The target, an N-acetyltransferase domain-containing protein: MFIIRPIENRDIDTVVELWEICNITRPWNHPETDIFRKMNQKDDLFLVAEKDSRVIASIMGGYDGHRGWIHYLAVQPEYQRLGIATALMQNIEKRLIAIGCPKVQLMVRPENTSVIQFYEELDFEEIESVCLGKRLIQD

The starting binder, a 78-residue minibinder: QLLRSSEGGEYELEARYRDDRGRERVLRLEINLAASDQNEILRQINAQAAEVPSESEQRRARRRFVIALLEAQEELAQ

Modelled complex:
């Protein structure tokens, strides 16, 4: 039995460690900066899954007024394949719908075919677009 | 740890962590939540953490500072 709730300050150490274990972050990333900025949006879209008073999964959702976005979906390896990622996605989609978000998007590295299949089973489809980025603030 | 001035908004953030040799280290940074925007405070945190030579220590210190910053924000907002 696990519960899904917004992240709290006490979860930050565990969430950073979760992301490292899941190989989501790189040495040059500043995950604590991302966490800080997101928590300050106070939108209740940064969620954790808690089991036995331990955080075992995370999802970072966002709504920019046009599209919803998913980042940092992570589940502790020993808790994978138990429906936790699906439950997090369902929860975040409900929250996004409640604030008027009409469509949610995400990015997956093309070689992560199992991750792509997971999202396709949740009715996500490929968007034929080029993703371009530009750094605005040097951290 | 936080330090608050009589005028409010001033805080001393404390990053307490273990270095690569296992010794406890303490870094401190004074900030003003009322006078500075979030990006300026994050820049100050990054600069203070960069004072240590080890990338692993810098990451640990930065995490401690961010947690302290969030606690300071909660205290100010009450």
């Amino acid at each position: 039995m696990f519960i899904i709730r917004p992240i709290e300050n006490r979860d930050i150490d565990t969430v950073v460690e979760l992301w490292e274990i899941c190989n989501i972050t790189r040495p040059w990333n500043h995950p604590e900066t991302d966490i800080f900025r997101k928590m300050n949006q106070k939108d209740d879209l940064f969620l954790v899954a808690e089991k036995d008073s331990r955080v075992i999964a995370s999802i970072m959702g966002g709504y920019d007024g046009h599209r919803g976005w998913i980042h940092y979906l992570a589940v502790q390896p020993e808790y994978q394949r138990l429906g936790i990622a699906t439950a997090l996605m369902q929860n975040i989609e409900k929250r996004l719908i409640a604030i008027g978000c009409p469509k949610v998007q995400l990015m997956v590295r093309p070689e992560n075919t199992s991750v792509i299949q997971f999202y396709e089973e949740l009715d996500f489809e490929e968007i034929e677009s080029v993703c371009l980025g530009k750094r605005l603030i040097q951290d | 740890q936080l330090l608050r001035s009589s005028e409010g908004g001033e805080y001393e953030l404390e990053a307490r962590y273990r270095d690569d040799r296992g010794r406890e280290r303490v870094l401190r940074l004074e900030i003003n939540l009322a006078a500075s925007d979030q990006n300026e405070i994050l820049r100050q945190i990054n600069a203070q953490a960069a004072e240590v030579p080890s990338e692993s220590e810098q990451r640990r210190a930065r995490r401690r500072f961010v947690i302290a910053l969030l606690e300071a924000q909660e205290e100010l907002a009450q």

The site is largely helical, with a hydrophobic patch (target Ile12, Val16, Phe36 and Met39) among polar and charged residues. From binder helix 1, Gln38 and Leu42 lie against target Phe36. Helix 2 meets the same ring with Val66, Leu69, Leu70 and Gln73, and pairs three arginines with target Asp13 and Glu32. All structures and binding changes here are computed, not measured.

## Design 1: position 46

Bearing the asparagine 46 to arginine mutation, the binder is predicted to bind more strongly. On helix 1, Asn46 only grazes target loop residues His30 and Asp139, whereas arginine rests against both. Its reach and positive charge probably suit the acidic Asp139. This design becomes the current lead.

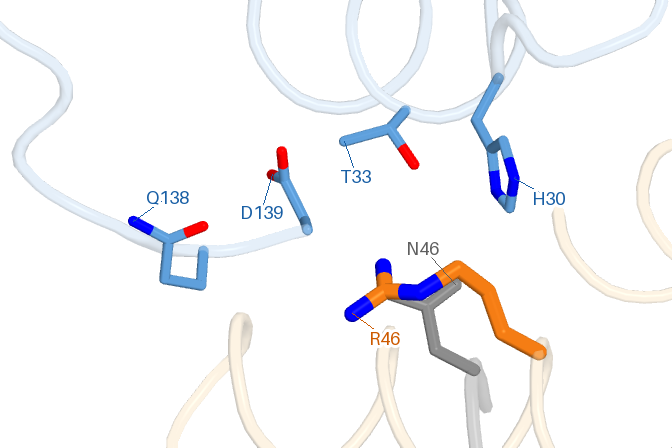
Asparagine 46 (gray) to arginine (orange), with target His30, Thr33, Gln138 and Asp139 in blue. In every panel, a dashed line is a polar contact in that particular model; some don't hold up in repeat predictions, and the text doesn't count them.

## Design 2: positions 39 and 69

With asparagine 39 to glutamine and leucine 69 to tryptophan, predicted recognition of the target is far poorer. Position 39 still hydrogen-bonds to target Arg37, and position 69 still meets target Phe36, although binder Gln73 loses that ring. Crowding by tryptophan is possible, but this design cannot separate the mutations. Neither is kept.

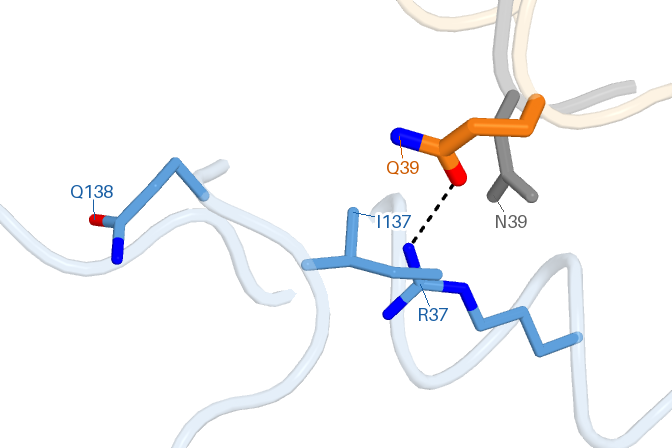
Asparagine 39 to glutamine, with target Arg37, Ile137 and Gln138.

## Design 3: positions 42 and 63

The variant with leucine 42 to aspartate and arginine 63 to histidine looks, in prediction, like a far worse binder than the current lead. No reliable binding arrangement emerges. Leu42 had covered target Phe36, and Arg63 had formed a salt bridge with target Asp13, so either loss could matter. Both mutations are dropped.

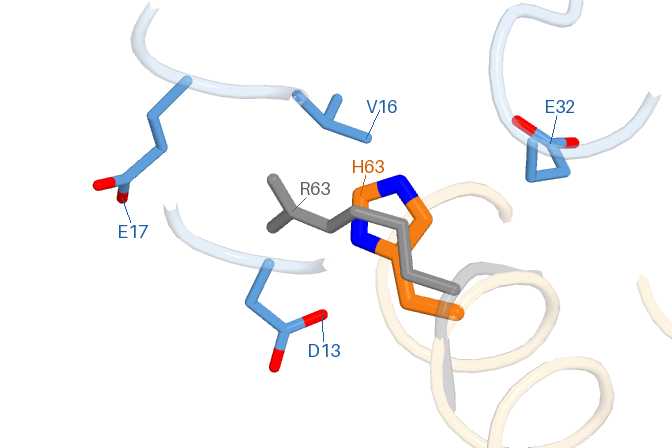
Arginine 63 to histidine, with target Asp13, Val16, Glu17 and Glu32.

## Design 4: position 38

Carrying glutamine 38 to proline, the binder is expected to bind with about the same strength. Proline keeps the contact with target Phe36 but cannot hydrogen-bond to target Asn40 as glutamine does, suggesting that this bond adds little. The current lead stays.

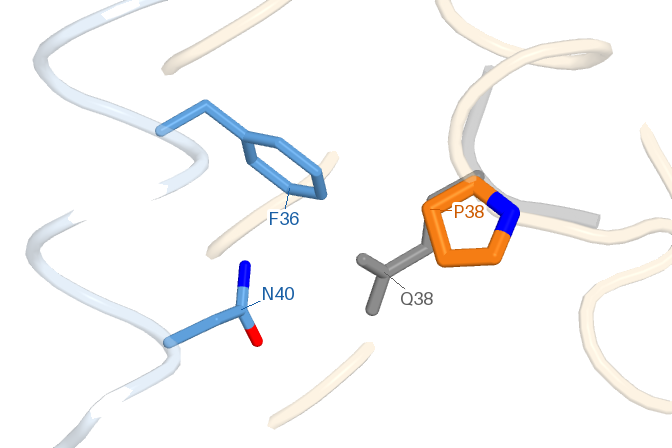
Glutamine 38 to proline, with target Phe36 and Asn40.

## Design 5: position 63

In the arginine 63 to methionine variant, modelled recognition is poorer. Methionine touches target Asp13 and Val16 but has no charge for the salt bridge to Asp13. Packing alone seems insufficient here, and arginine is retained.

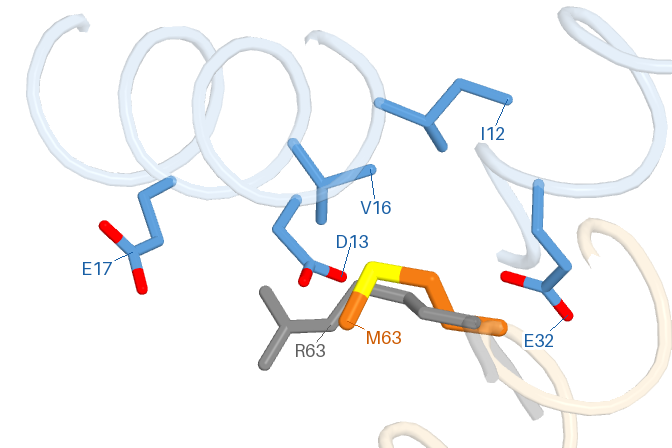
Arginine 63 to methionine, with target Ile12, Asp13, Val16 and Glu32.

## Design 6: position 59

The arginine 59 to glycine variant is modelled as neither a better nor a worse binder than the current lead. On helix 2, Arg59 only brushes target Glu20 and Pro27, and glycine makes no lasting contact, so there is apparently little to lose. The mutation is not kept.

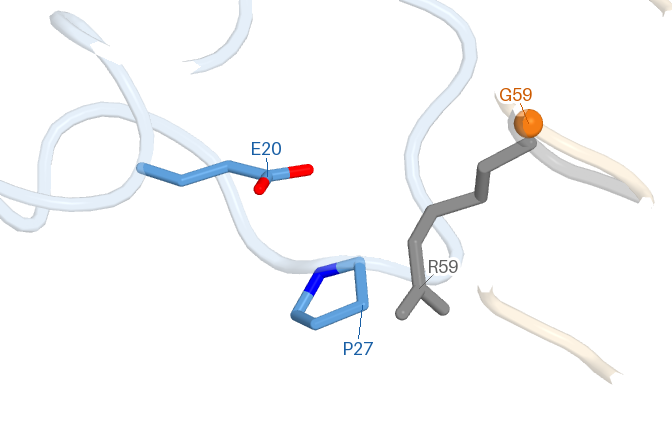
Arginine 59 to glycine, with target Glu20 and Pro27.

## Design 7: position 46

With arginine 46 to serine, the binder is predicted to bind less strongly. The short serine loses target Asp139 and scarcely reaches target His30. This supports the idea that length and charge matter here, and Arg46 stays.

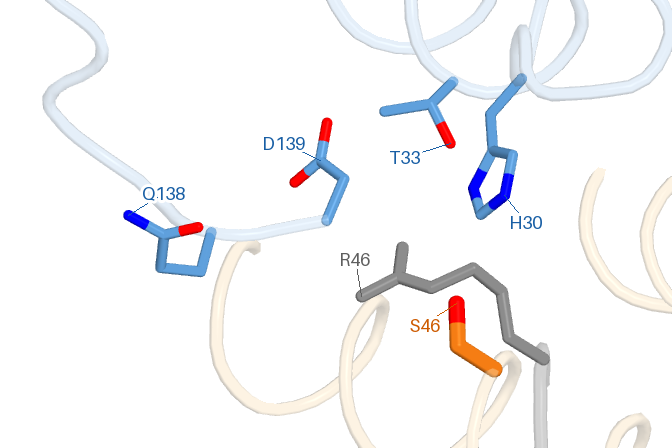
Arginine 46 to serine, with target His30, Thr33, Gln138 and Asp139.

## Design 8: position 69

In the leucine 69 to lysine variant, computed recognition is essentially unchanged. Lysine lies against target Phe36 as leucine does, presumably through the hydrocarbon part of its side chain. The position appears to tolerate a charge, but the current lead keeps leucine.

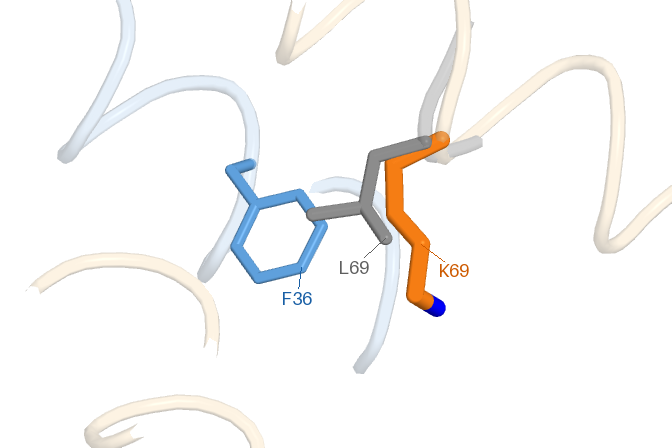
Leucine 69 to lysine, with target Phe36.

## Design 9: position 63

The arginine 63 to phenylalanine variant is predicted to be a much worse binder than the current lead. The ring touches target Ile12, Val16, Pro31, Glu32 and Ile35, but the salt bridge to target Asp13 disappears, and binder Arg46 loses target Asp139. Broader packing apparently cannot replace the charge pairing. The mutation is dropped.

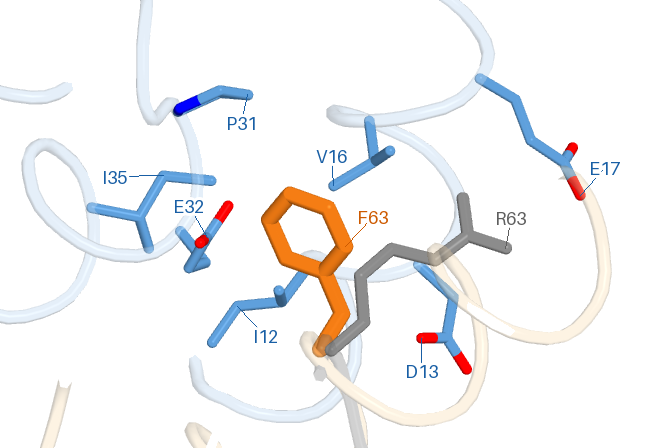
Arginine 63 to phenylalanine, with target Ile12, Asp13, Val16, Pro31, Glu32 and Ile35.

## Design 10: positions 64 and 70

Bearing arginine 64 to lysine and leucine 70 to histidine, the binder is expected to bind far less strongly. Lysine preserves the salt bridge to target Asp13. Histidine keeps leucine's neighbours and hydrogen-bonds to target Asn9, which loses its bond to binder Glu74. A polar ring may suit target Phe36 and Met39 poorly, though neither mutation is tested alone. Neither is kept.

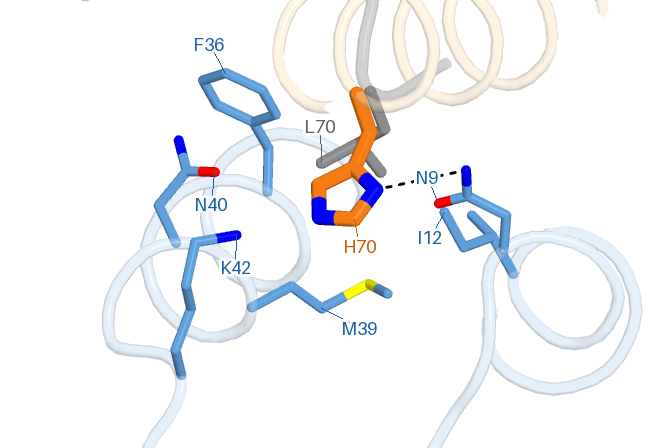
Leucine 70 to histidine, with target Asn9, Ile12, Phe36 and Met39.

## Design 11: position 71

In the glutamate 71 to aspartate variant, predicted recognition is better. On helix 2, Glu71 hardly meets target Asn9, whereas aspartate hydrogen-bonds to it. The shorter side chain probably places the same charged group better for the amide. Asp71 joins Arg46 in the current lead.

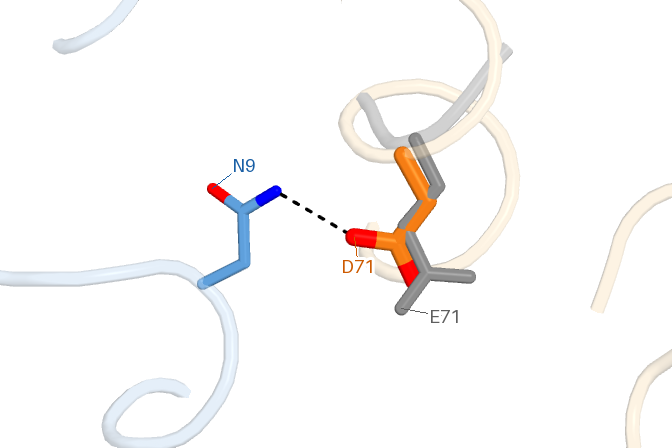
Glutamate 71 to aspartate, with target Asn9.

## Design 12: position 69

As modelled, the leucine 69 to tryptophan variant looks like a far worse binder than the current lead. Contact with target Phe36 persists. Binder Gln38 loses its hydrogen bond to target Asn40, but design 4 tolerates that loss, so the contacts do not explain the drop. Bulk may be the problem, and this mutation could account for design 2. It is discarded.

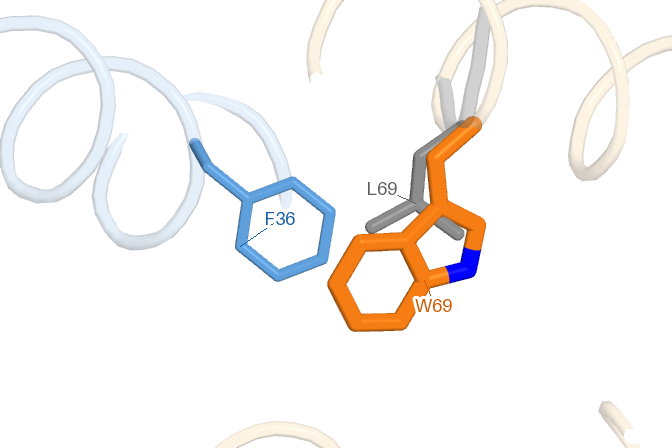
Leucine 69 to tryptophan, with target Phe36.

## Design 13: positions 46 and 62

Carrying arginine 46 to isoleucine and arginine 62 to lysine, the binder is predicted to bind much more weakly. Ile46 touches target His30 and Thr33 but misses Asp139. Lys62 hydrogen-bonds to target His30 and gives up the salt bridge to target Glu32. Losing both acidic partners may outweigh a new bridge from binder Arg59 to target Glu20. The current lead is unchanged.

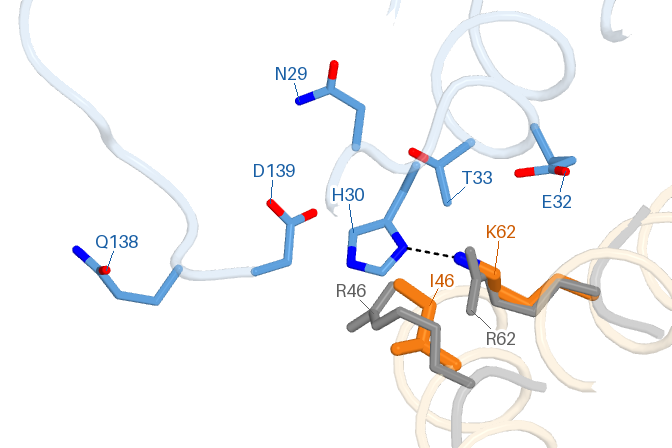
Arginine 62 to lysine and arginine 46 to isoleucine, with target His30, Glu32, Thr33 and Asp139.

## Design 14: positions 39 and 73

With asparagine 39 to serine and glutamine 73 to leucine, computed recognition is far poorer. In the current lead, these amides hydrogen-bond to target Arg37 and Asn40 respectively. Serine may be too short, and leucine has no polar group, but the variant's placement is too uncertain to read new contacts. Both mutations are dropped.

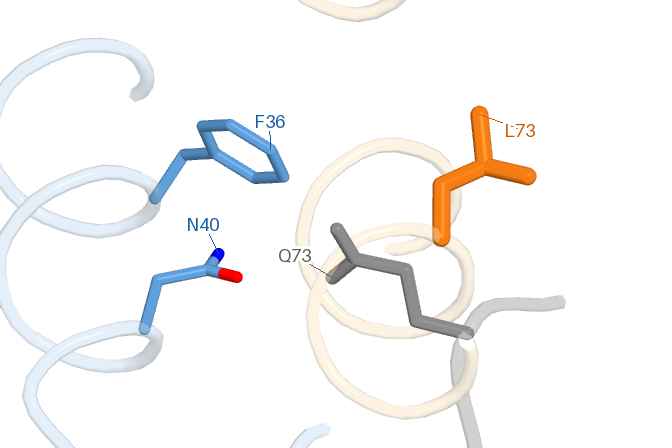
Glutamine 73 to leucine, with the variant laid onto the earlier design's pose beside target Phe36 and Asn40.

## Design 15: positions 39 and 42

The variant with asparagine 39 to histidine and leucine 42 to lysine is modelled as a far worse binder than the current lead. It has no dependable position on the target. The original residues engage target Arg37 and Phe36, and lysine near that arginine could be repelled, though histidine may also contribute. Neither mutation is kept.

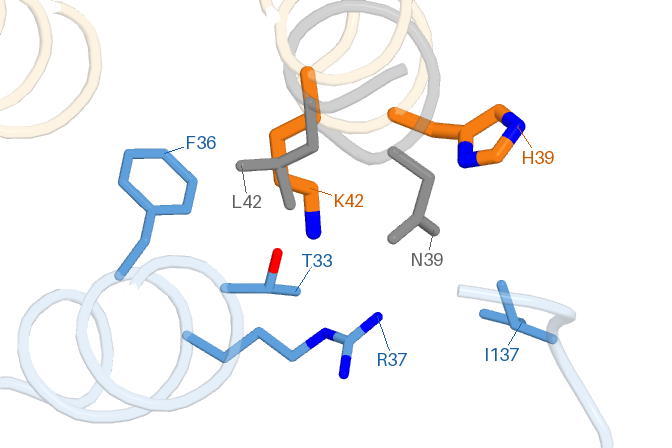
Leucine 42 to lysine and asparagine 39 to histidine, with target Thr33, Phe36, Arg37 and Ile137.

## Design 16: positions 62 and 69

Bearing arginine 62 to tyrosine and leucine 69 to alanine, the binder is expected to bind more strongly. Tyrosine rests against target Glu32, trading that salt bridge for a hydrogen bond to target Thr33. Alanine largely withdraws from target Phe36, which binder Ile41 now reaches, while binder Asn39 loses its bond to target Arg37. The smaller residue may let helix 1 settle differently, but the credit cannot be divided. Both mutations enter the current lead.

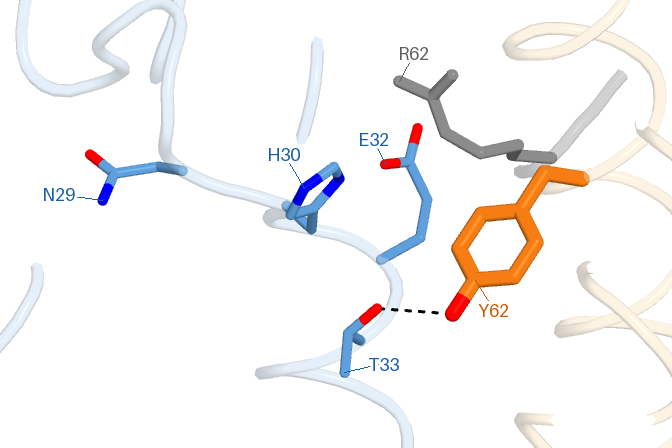
Arginine 62 to tyrosine, with target Asn29, His30, Glu32 and Thr33.

## Design 17: positions 63 and 74

With arginine 63 to proline and glutamate 74 to aspartate, predicted recognition is poorer. In the current lead, Arg63 forms salt bridges to target Asp13 and Glu32. Proline loses both and may strain helix 2. Where Glu74 only skims target Asn9, aspartate hydrogen-bonds to it and pairs with target Lys42, apparently without making up the difference. Both mutations are dropped.

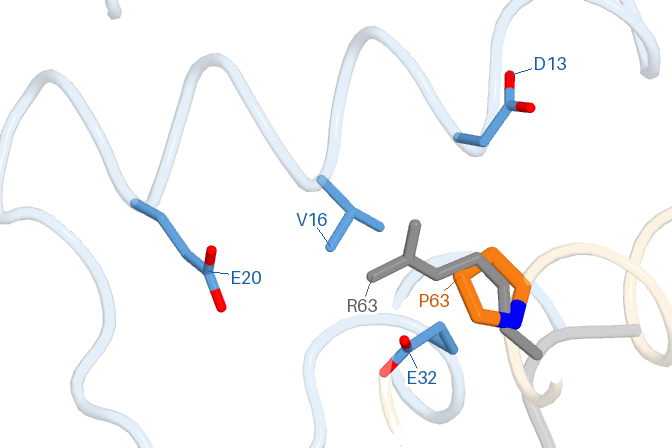
Arginine 63 to proline, with target Asp13, Val16, Glu20 and Glu32.

## The final design and its interface

Design 16 is the best overall and is predicted to bind far better than the start, with a confidently modelled interface. It carries asparagine 46 to arginine, arginine 62 to tyrosine, leucine 69 to alanine and glutamate 71 to aspartate.

Its sequence: QLLRSSEGGEYELEARYRDDRGRERVLRLEINLAASDQNEILRQIRAQAAEVPSESEQRRAYRRFVIAALDAQEELAQ

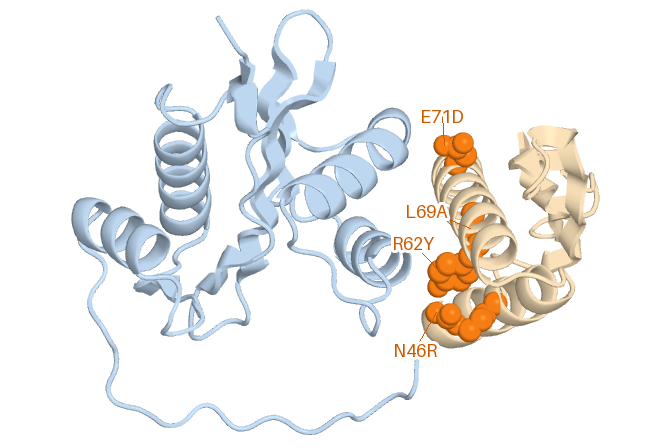
The whole final complex, with the target in pale blue, the binder in pale orange and the side chains that differ from the start as orange spheres.

The predictions favor hydrophobic cover for target Phe36, supplied by binder Ile41, Leu42, Val66 and Leu70, with Ile67 against target Ile12. Positions 41, 66 and 67 are never varied, so their role rests on modelled contacts alone.

Around this core, they favor arginine at binder position 63, facing target Asp13 and Glu32, and at position 46, which first reaches target Asp139 and finally hydrogen-bonds to target Thr33. Binder Arg59 and Arg64 add further salt bridges. A short acid at 71 suits target Asn9, and tyrosine at 62 is favored together with alanine at 69. Positions 38 and 59 tolerate the mutations tried in an earlier lead.

The predictions argue against an uncharged residue at 63, a short one at 46 and tryptophan at 69. On the weaker evidence of paired mutations, they also discourage polar or charged residues at 42 and 70, and replacing the binder's Asn39 and Gln73.